# Antibody Fv variants against a bacterial ThiamineS protein

Target, the ThiamineS protein: MKVTVPIPVRKVYEIKGPKRVQEILDELGLPYESVIVIYEKRLLTPDARVPDDAEIEVRPAISGGSGGTGGTA

Starting Fv, with each chain numbered sequentially: VH: QVQLVQSGAEVKKPGSSVKVSCKASGDSINNYLISWVRQAPGQGLEWMGGIIPINGITNYAPKFQDTVTITADKSTNTVYMEMRSLRSEDTAVYYCASGKLGTLRHGAFDPWGQGTLVTVSS VL: QSALTQPASVSGSPGQSITISCTGTSSDPGLLDYLSWYQQHPGKAPKLMIFDVSKRPSGVSNRFSGSKSGNTASLTISGLQVEDEADYYCSSFDITTLRSVFGGGTKLTVL

Folding the sequences together gives this model.
Amino acid sequence: MKVTVPIPVRKVYEIKGPKRVQEILDELGLPYESVIVIYEKRLLTPDARVPDDAEIEVRPAISGGSGGTGGTA
Amino acid sequence: QVQLVQSGAEVKKPGSSVKVSCKASGDSINNYLISWVRQAPGQGLEWMGGIIPINGITNYAPKFQDTVTITADKSTNTVYMEMRSLRSEDTAVYYCASGKLGTLRHGAFDPWGQGTLVTVSS
Amino acid sequence: QSALTQPASVSGSPGQSITISCTGTSSDPGLLDYLSWYQQHPGKAPKLMIFDVSKRPSGVSNRFSGSKSGNTASLTISGLQVEDEADYYCSSFDITTLRSVFGGGTKLTVL
């Protein structure tokens, strides 16, 4: 499978599948809490299986929660 | 088929806070993006924010970023929306709604909770 | 102001077809990639009518169809019925920010 990590610097990995999303992230050293995984317009969960012929994107998760006491504007 | 049942109506004073619950049944909240959407009387739908409970990722509309906190309790299969520093203009019906992860519906809202009326008056 | 613009109202007669537009106000090329449509009757929660621009959930009449062209998505209701009188909202989802936005809504009157 082809795994693209577009940010901060675009990297492309080839990983032998099929594999679960969590296995792919472990191989890349990425915690699942820090990323979103996109396959054919779908957000994948960690337990989703990715076929060997897939092209997927792994992006940093954008968490827009309050940044502390009193929050931000 | 997931079903969403929300907590009952609330009457609050300005400056107080409210915490609305959204209990899921029939499936785990870990399979969903859960969003909160409000509707003031006679007004349109306004997306407030959402949570992906399986990885804890939250995101908020900028307008609500400082006053709204969305959390999930996986052990009770429940999502919460807390709004602080309530004003009279925060009087609205508050909906939770879900989109199933791993599908083309993850960015859509189906199903919806029944809505929770929050009235803010002095 | 919403990134999605809808007409405030549209009207039609029973048996006719009508179209409700939803136009992106930003130059974001992906704004309409995850577009959905909702029907809301007074006092009720919204109901999903169309997702992914043109897909219909099970249980939604095939009188409802969705499309897009350029920066405008459209909901078309054929064979208009009195019960179709409701408010209709478009919504877009940004998969990279996980944010959603609703259009301002359109009141459909069936005359």

All structures were computed, and every statement about binding is a prediction drawn from a modeled interface rather than a measurement.

## 1. Heavy-chain I57K/L104E

In the starting design, heavy-chain Ile57 in CDR-H2 rested on target Ala61, and Leu104 in CDR-H3 lay against target Lys41 and Arg42. Relative to that design, I57K/L104E lowered the predicted affinity.

Lys57 still met Ala61, while Glu104 formed a salt bridge with Arg42 but left Lys41. Heavy-chain Thr58 and light-chain Asp33 lost hydrogen bonds to the target, which the new charge pair apparently could not offset.

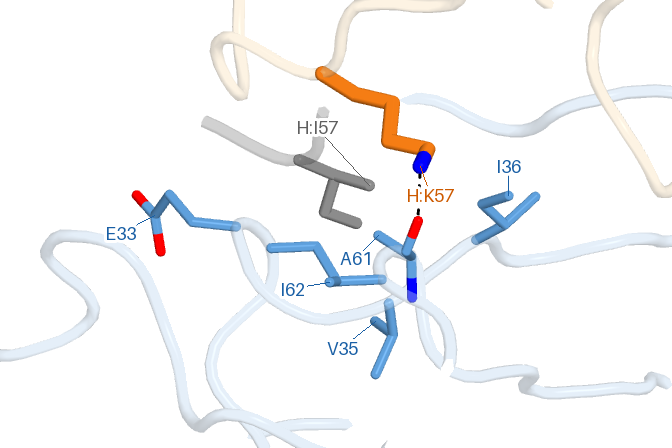
Heavy-chain I57K near target Glu33, Ala61 and Ile62, with the old side chain gray, the new one orange and target residues blue. Throughout, dashed lines are the polar contacts of just the one model drawn; some don't hold up in repeat predictions, and the text doesn't count them.

## 2. Heavy-chain N55E

Asn55 in CDR-H2 leaned on target Tyr32. Once N55E was in the sequence, the computed affinity was lower.

Glu55 kept that contact, but heavy-chain Thr58 lost a hydrogen bond to target Ser63, and light-chain Leu98 left target Ile36 and Leu43. A negative charge near target Glu33 may have been unfavorable.

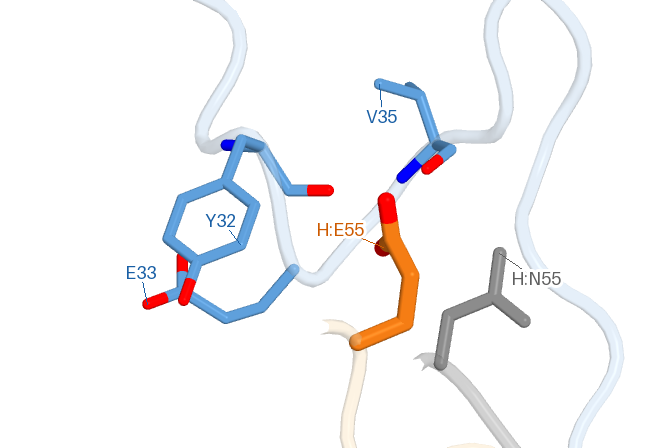
Heavy-chain N55E beside target Tyr32, Glu33 and Val35.

## 3. Heavy-chain N59L/L104P

Asn59 in CDR-H2 hydrogen-bonded to the backbone of target Ile62, and Leu104 covered target Lys41 and Arg42. The prediction for N59L/L104P was a worse binder.

The pose moved. Leu59, whose side chain cannot hydrogen-bond, only grazed Ile62, and Pro104 held Arg42 alone. Either loss could have contributed.

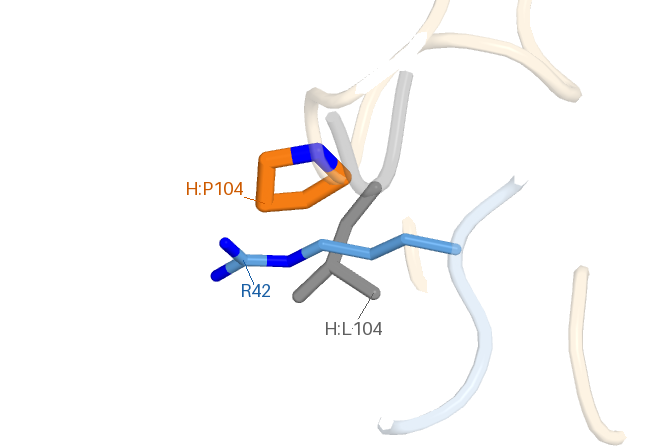
Heavy-chain L104P by target Arg42, with the old binder superposed on the new pose.

## 4. Light-chain I95F

Ile95 in CDR-L3 sat against the hydrophobic target residues Ile38 and Leu43. When I95F was applied, predicted binding went down.

Phe95 touched target Lys41 instead, and light-chain Tyr34 lost its hold on that lysine. The ring probably fitted the hydrophobic patch poorly and disturbed its neighbor.

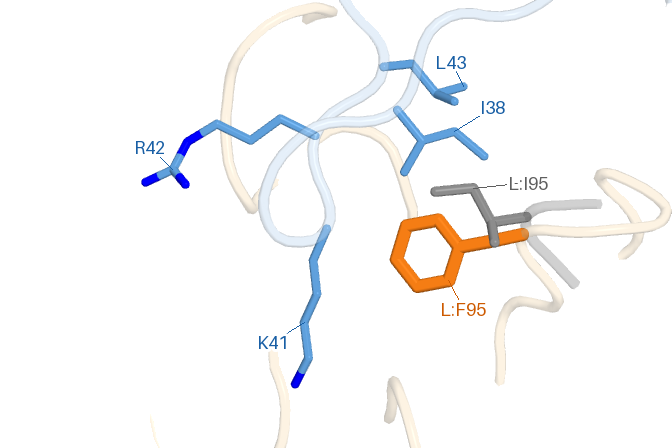
Light-chain I95F among target Ile38, Lys41, Arg42 and Leu43.

## 5. Heavy-chain L104P

This candidate changed only Leu104, the neighbor of target Lys41 and Arg42. With L104P, the binder appeared in the model to bind less tightly.

Pro104 again touched only Arg42. Light-chain Asp52 lost its salt bridge with Lys41, and light-chain Asp33 traded its backbone hydrogen bond to that lysine for a salt bridge. Proline's restricted backbone may have unsettled this arrangement.

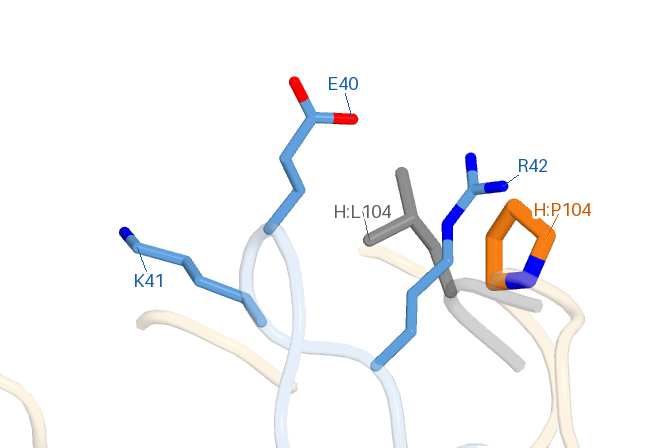
Heavy-chain L104P near target Glu40, Lys41 and Arg42.

## 6. Heavy-chain T58I and light-chain I95Q

Heavy-chain Thr58 in CDR-H2 hydrogen-bonded to target Ser63 and Gly64, while light-chain Ile95 covered target Ile38 and Leu43. Against the running best, T58I/I95Q reduced the predicted affinity.

Ile58 retained only its backbone bond to Ser63. Gln95 kept Ile38 and bonded to the backbone of target Lys41, but gave up Leu43, as did light-chain Leu98. Removing the hydroxyl and putting an amide on a hydrophobic patch were both plausible costs.

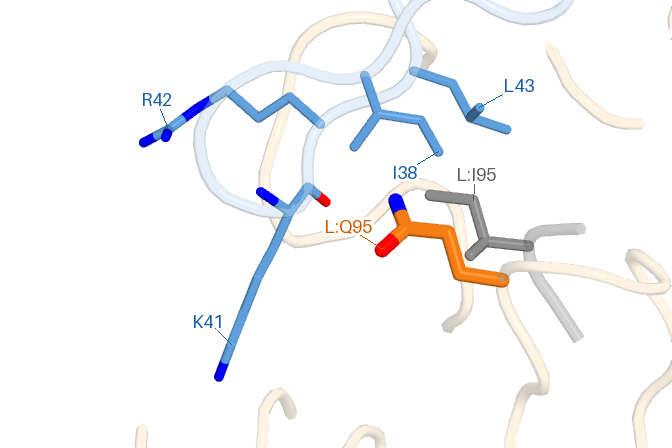
Light-chain I95Q among target Ile38, Lys41, Arg42 and Leu43.

## 7. Heavy-chain N55V and light-chain T96S

Heavy-chain Asn55 touched target Tyr32, and light-chain Thr96 in CDR-L3 touched target Arg59. Once N55V/T96S was in place, the expected affinity was lower.

Val55 stayed on Tyr32, but the smaller Ser96 scarcely reached Arg59, and light-chain Leu98 left target Leu43. Thinner coverage by CDR-L3 may have mattered, though neither change was tested alone.

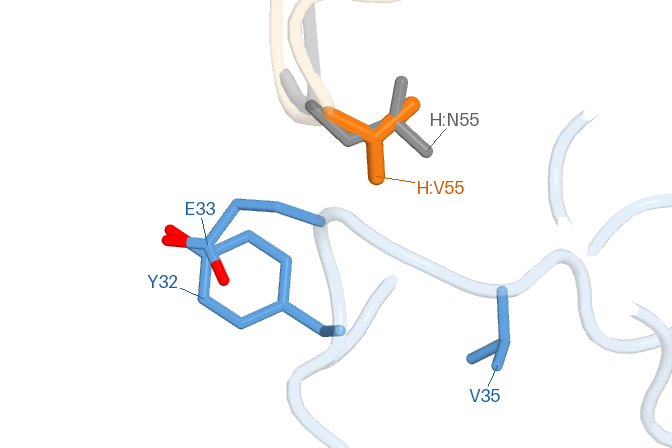
Heavy-chain N55V beside target Tyr32, Glu33 and Val35.

## 8. Heavy-chain N55F/T103W

Asn55 lay against target Tyr32, while Thr103 in CDR-H3 only brushed target Arg42. The prediction for N55F/T103W was a much worse binder.

The complex could not be modeled with confidence, so no new contacts could be assigned. Crowding by either large ring was a possible cause.

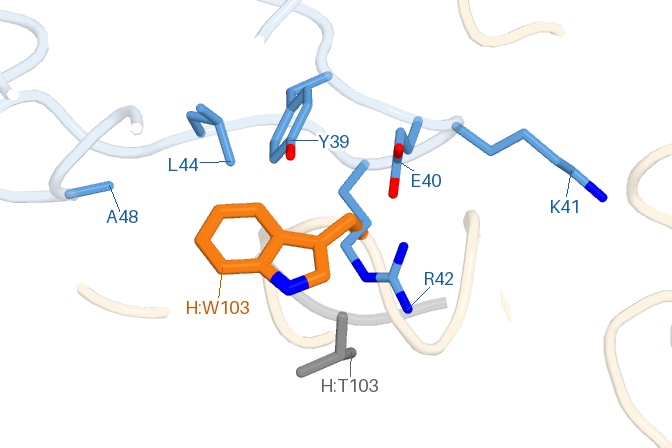
Heavy-chain T103W, superposed on the earlier design's pose, near target Glu40, Lys41, Arg42 and Leu44.

## 9. Heavy-chain I54V/N55T

Ile54 in CDR-H2 touched target Pro46 and made a backbone hydrogen bond to target Tyr32, the residue Asn55 leaned on. When I54V/N55T was applied, predicted binding went up, and this candidate became the running best.

Val54 kept Pro46 but lost the hydrogen bond, while Thr55 reached both Tyr32 and Pro46. The compact, branched pair may have fitted these rings more closely together.

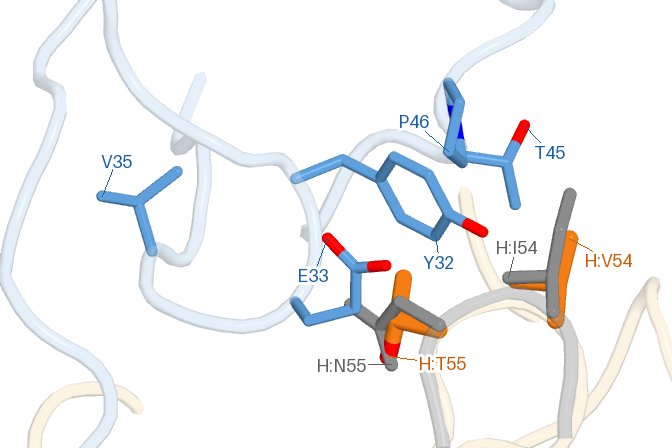
Heavy-chain I54V/N55T near target Tyr32, Thr45 and Pro46.

## 10. Heavy-chain H106Q

His106 in CDR-H3 lay across target Arg42 and Leu43. With H106Q, the binder appeared in the model to bind about as tightly, and the change was not kept.

Gln106 preserved those contacts and added hydrogen bonds to the backbone of target Lys41 and Leu43. These may have done little more than repay the cost of displacing water.

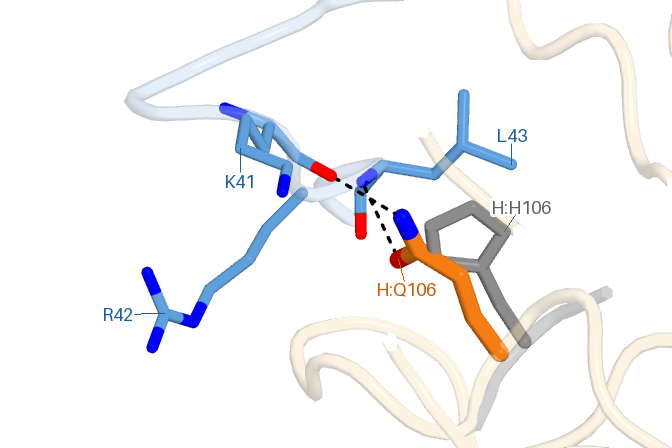
Heavy-chain H106Q by target Lys41, Arg42 and Leu43.

## 11. Heavy-chain G102D/L104V

Gly102 in CDR-H3 made a backbone-to-backbone hydrogen bond with target Leu43, and Leu104 covered target Lys41 and Arg42. Relative to the running best, G102D/L104V left the predicted affinity about level, so it was set aside.

Asp102 kept the backbone bond, touched target Leu44 and Thr45, and hydrogen-bonded to the side chain and backbone of Thr45. The shorter Val104 only skimmed its partners, so a gain and a loss may have canceled.

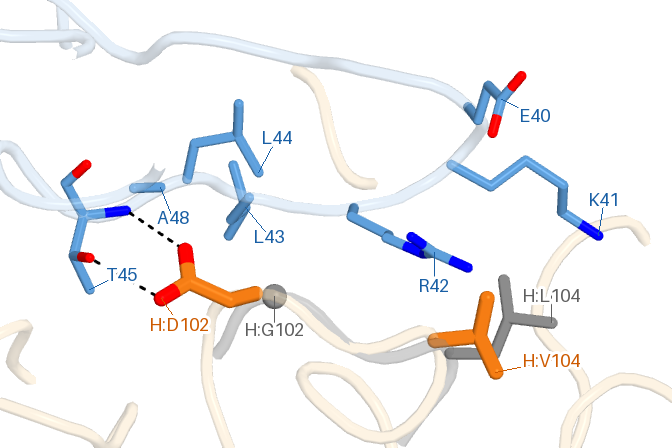
Heavy-chain G102D/L104V along the target loop from Glu40 to Thr45.

## 12. Light-chain Y34H

Tyr34 in CDR-L1 rested against target Lys41 and hydrogen-bonded to its backbone. Once Y34H was in the sequence, the computed affinity was far lower.

His34 still touched Lys41 but made no hydrogen bond. Its smaller ring probably lacked tyrosine's reach and surface, though the contacts did not fully explain so large a drop.

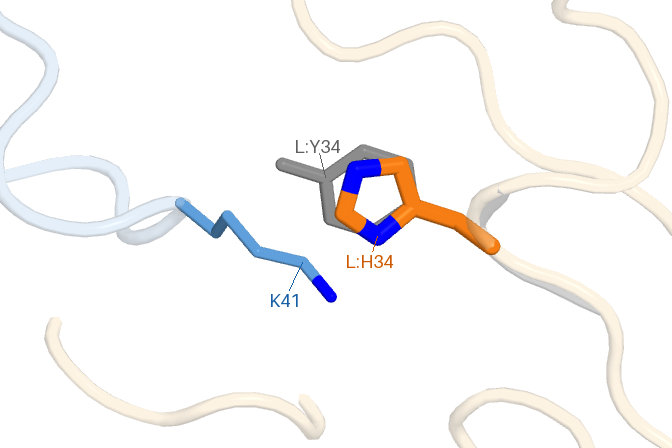
Light-chain Y34H by target Lys41, with the old binder superposed on the new pose.

## 13. Light-chain I95V

This change shortened Ile95, which lay on target Ile38 and Leu43, by a single carbon. The prediction for I95V was a much worse binder.

Val95 kept both partners, and heavy-chain His106 gained a bond to the Leu43 backbone, but light-chain Phe93 left Leu43. Looser filling of the patch was a possible reason, although the visible differences were modest for such a loss.

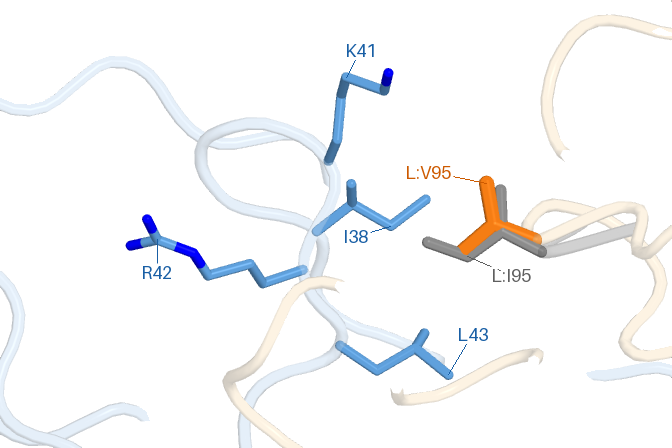
Light-chain I95V among target Ile38, Lys41, Arg42 and Leu43.

## 14. Light-chain I95T

Here a smaller, polar residue replaced Ile95 over target Ile38 and Leu43. When I95T was applied, predicted binding fell sharply.

The pose shifted, and Thr95 kept only Ile38. Light-chain Phe93 and Leu98 also left Leu43, although heavy-chain Ile52 reached it. Threonine probably offered too little nonpolar surface for this site.

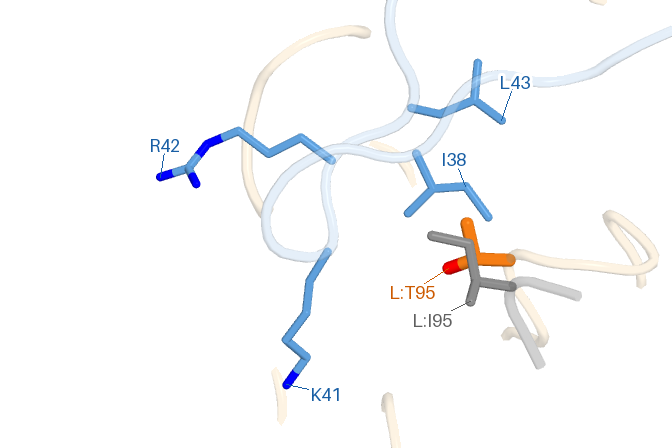
Light-chain I95T among target Ile38, Lys41, Arg42 and Leu43.

## 15. Heavy-chain G102N and light-chain T96N

Heavy-chain Gly102 held target Leu43 through its backbone, and light-chain Thr96 touched target Arg59. With G102N/T96N, the binder appeared in the model to bind more tightly, making this candidate the running best.

In an altered pose, Asn102 reproduced the contacts of the earlier aspartate with target Leu43, Leu44 and Thr45, this time with Leu104 intact. Asn96 stayed against Arg59 and added a hydrogen bond to it. Both amides found polar partners, and either could have supplied the gain.

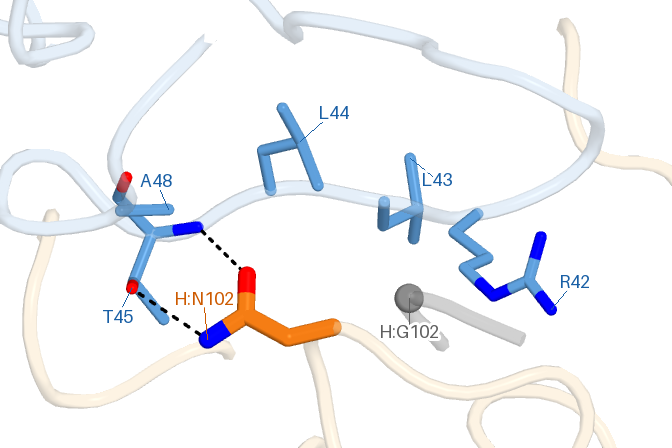
Heavy-chain G102N near target Leu43, Leu44 and Thr45.

## 16. Light-chain D33G/I95L

Asp33 in CDR-L1 made a backbone hydrogen bond to target Lys41, and Ile95 covered target Ile38 and Leu43. Relative to the running best, D33G/I95L greatly lowered the predicted affinity.

Gly33 hardly met Lys41, and Leu95 kept only Leu43. The pose moved, costing contacts at heavy-chain Thr55, Asn102 and Leu104. Glycine's flexibility or leucine's different branching could have been responsible.

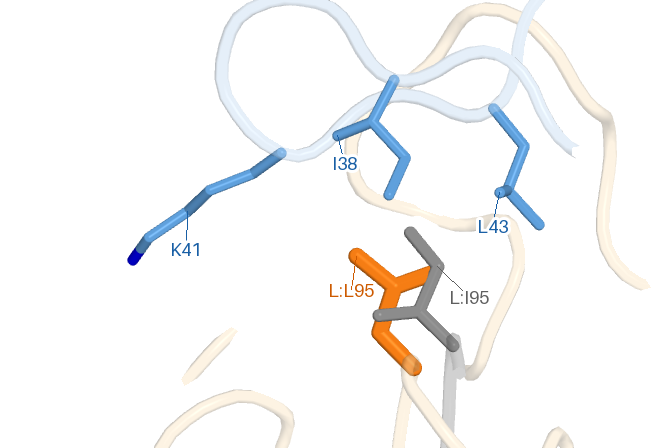
Light-chain I95L near target Ile38, Lys41 and Leu43.

## 17. Heavy-chain N30S/T55N

Asn30 in CDR-H1 lay at the fringe of target Thr45, while Thr55 spanned target Tyr32 and Pro46. Once N30S/T55N was in place, the expected affinity was essentially unchanged, and the running best stood.

Ser30 remained peripheral. In a shifted pose, the restored Asn55 touched only Tyr32, which heavy-chain Val54 now also reached. That may have compensated, and it suggested that Thr55 was not essential.

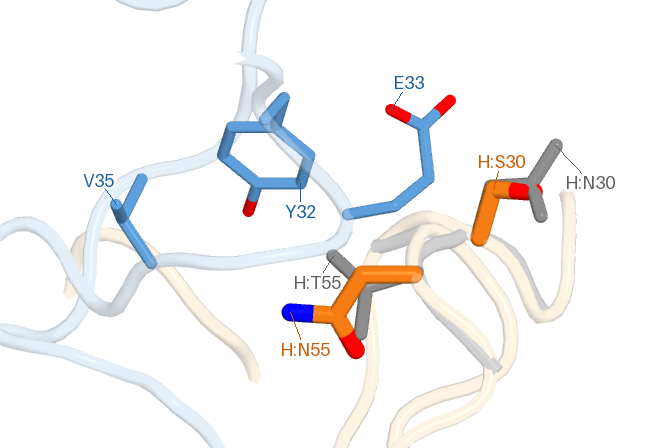
Heavy-chain T55N/N30S with target Tyr32, Glu33 and Val35, the old binder superposed on the new pose.

## 18. Heavy-chain H106F

His106 still lay across target Arg42 and Leu43. The prediction for H106F was a better binder, and the change was kept.

Phe106 held the same partners as the pose adjusted. Heavy-chain Ile52 reached Leu43, light-chain Phe93 left it, and light-chain Ile95 moved from it to target Ile36. Light-chain Tyr34 lost its hydrogen bond to target Lys41, so that bond was evidently dispensable here. A nonpolar ring probably suited the leucine and the arginine's aliphatic stem better than histidine or glutamine did.

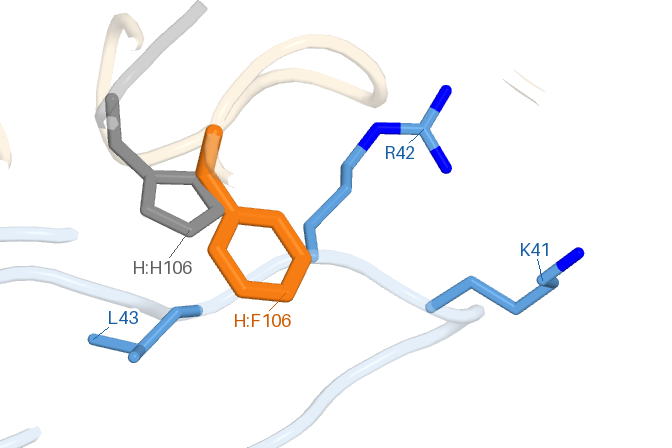
Heavy-chain H106F by target Lys41, Arg42 and Leu43.

## The resulting design

The best design overall carried heavy-chain I54V/N55T/G102N/H106F and light-chain T96N. Its interface was modeled with confidence, and it was predicted to bind far better than the starting Fv.

Final sequence: VH: QVQLVQSGAEVKKPGSSVKVSCKASGDSINNYLISWVRQAPGQGLEWMGGIIPVTGITNYAPKFQDTVTITADKSTNTVYMEMRSLRSEDTAVYYCASGKLNTLRFGAFDPWGQGTLVTVSS VL: QSALTQPASVSGSPGQSITISCTGTSSDPGLLDYLSWYQQHPGKAPKLMIFDVSKRPSGVSNRFSGSKSGNTASLTISGLQVEDEADYYCSSFDINTLRSVFGGGTKLTVL

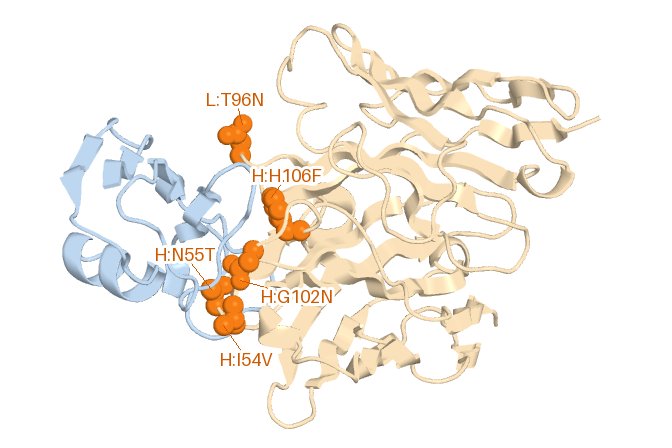
The whole final complex, with the target pale blue, the binder pale orange and side chains that differ from the start as orange spheres.

## What this target wants from a binder

The predictions favored close, largely nonpolar coverage of the target loop from Lys41 to Pro46. Heavy-chain Ile52, Leu101 and Phe106 surrounded target Leu43, while Leu104 spanned target Lys41 and Arg42. On the neighboring target strand at Ile36 and Ile38, light-chain position 95 called for isoleucine, and every candidate that replaced it fared worse. Target Lys41 was held by light-chain Asp33, Tyr34 and Asp52, with tyrosine strongly preferred to histidine.

Around this core, the models favored short amides facing polar partners: heavy-chain Asn102 at target Thr45, heavy-chain Asn59 at the target Ile62 backbone, and light-chain Asn96 at target Arg59. Compact, uncharged residues at heavy-chain 54 and 55 suited target Tyr32 and Pro46. These preferences were less certain, since they came mostly from paired changes.

The predictions argued against glutamate at heavy-chain 55, proline at heavy-chain 104, and large rings introduced together at heavy-chain 55 and 103. An added hydrogen bond or salt bridge did not by itself ensure a predicted gain, particularly when it came at the expense of existing contacts.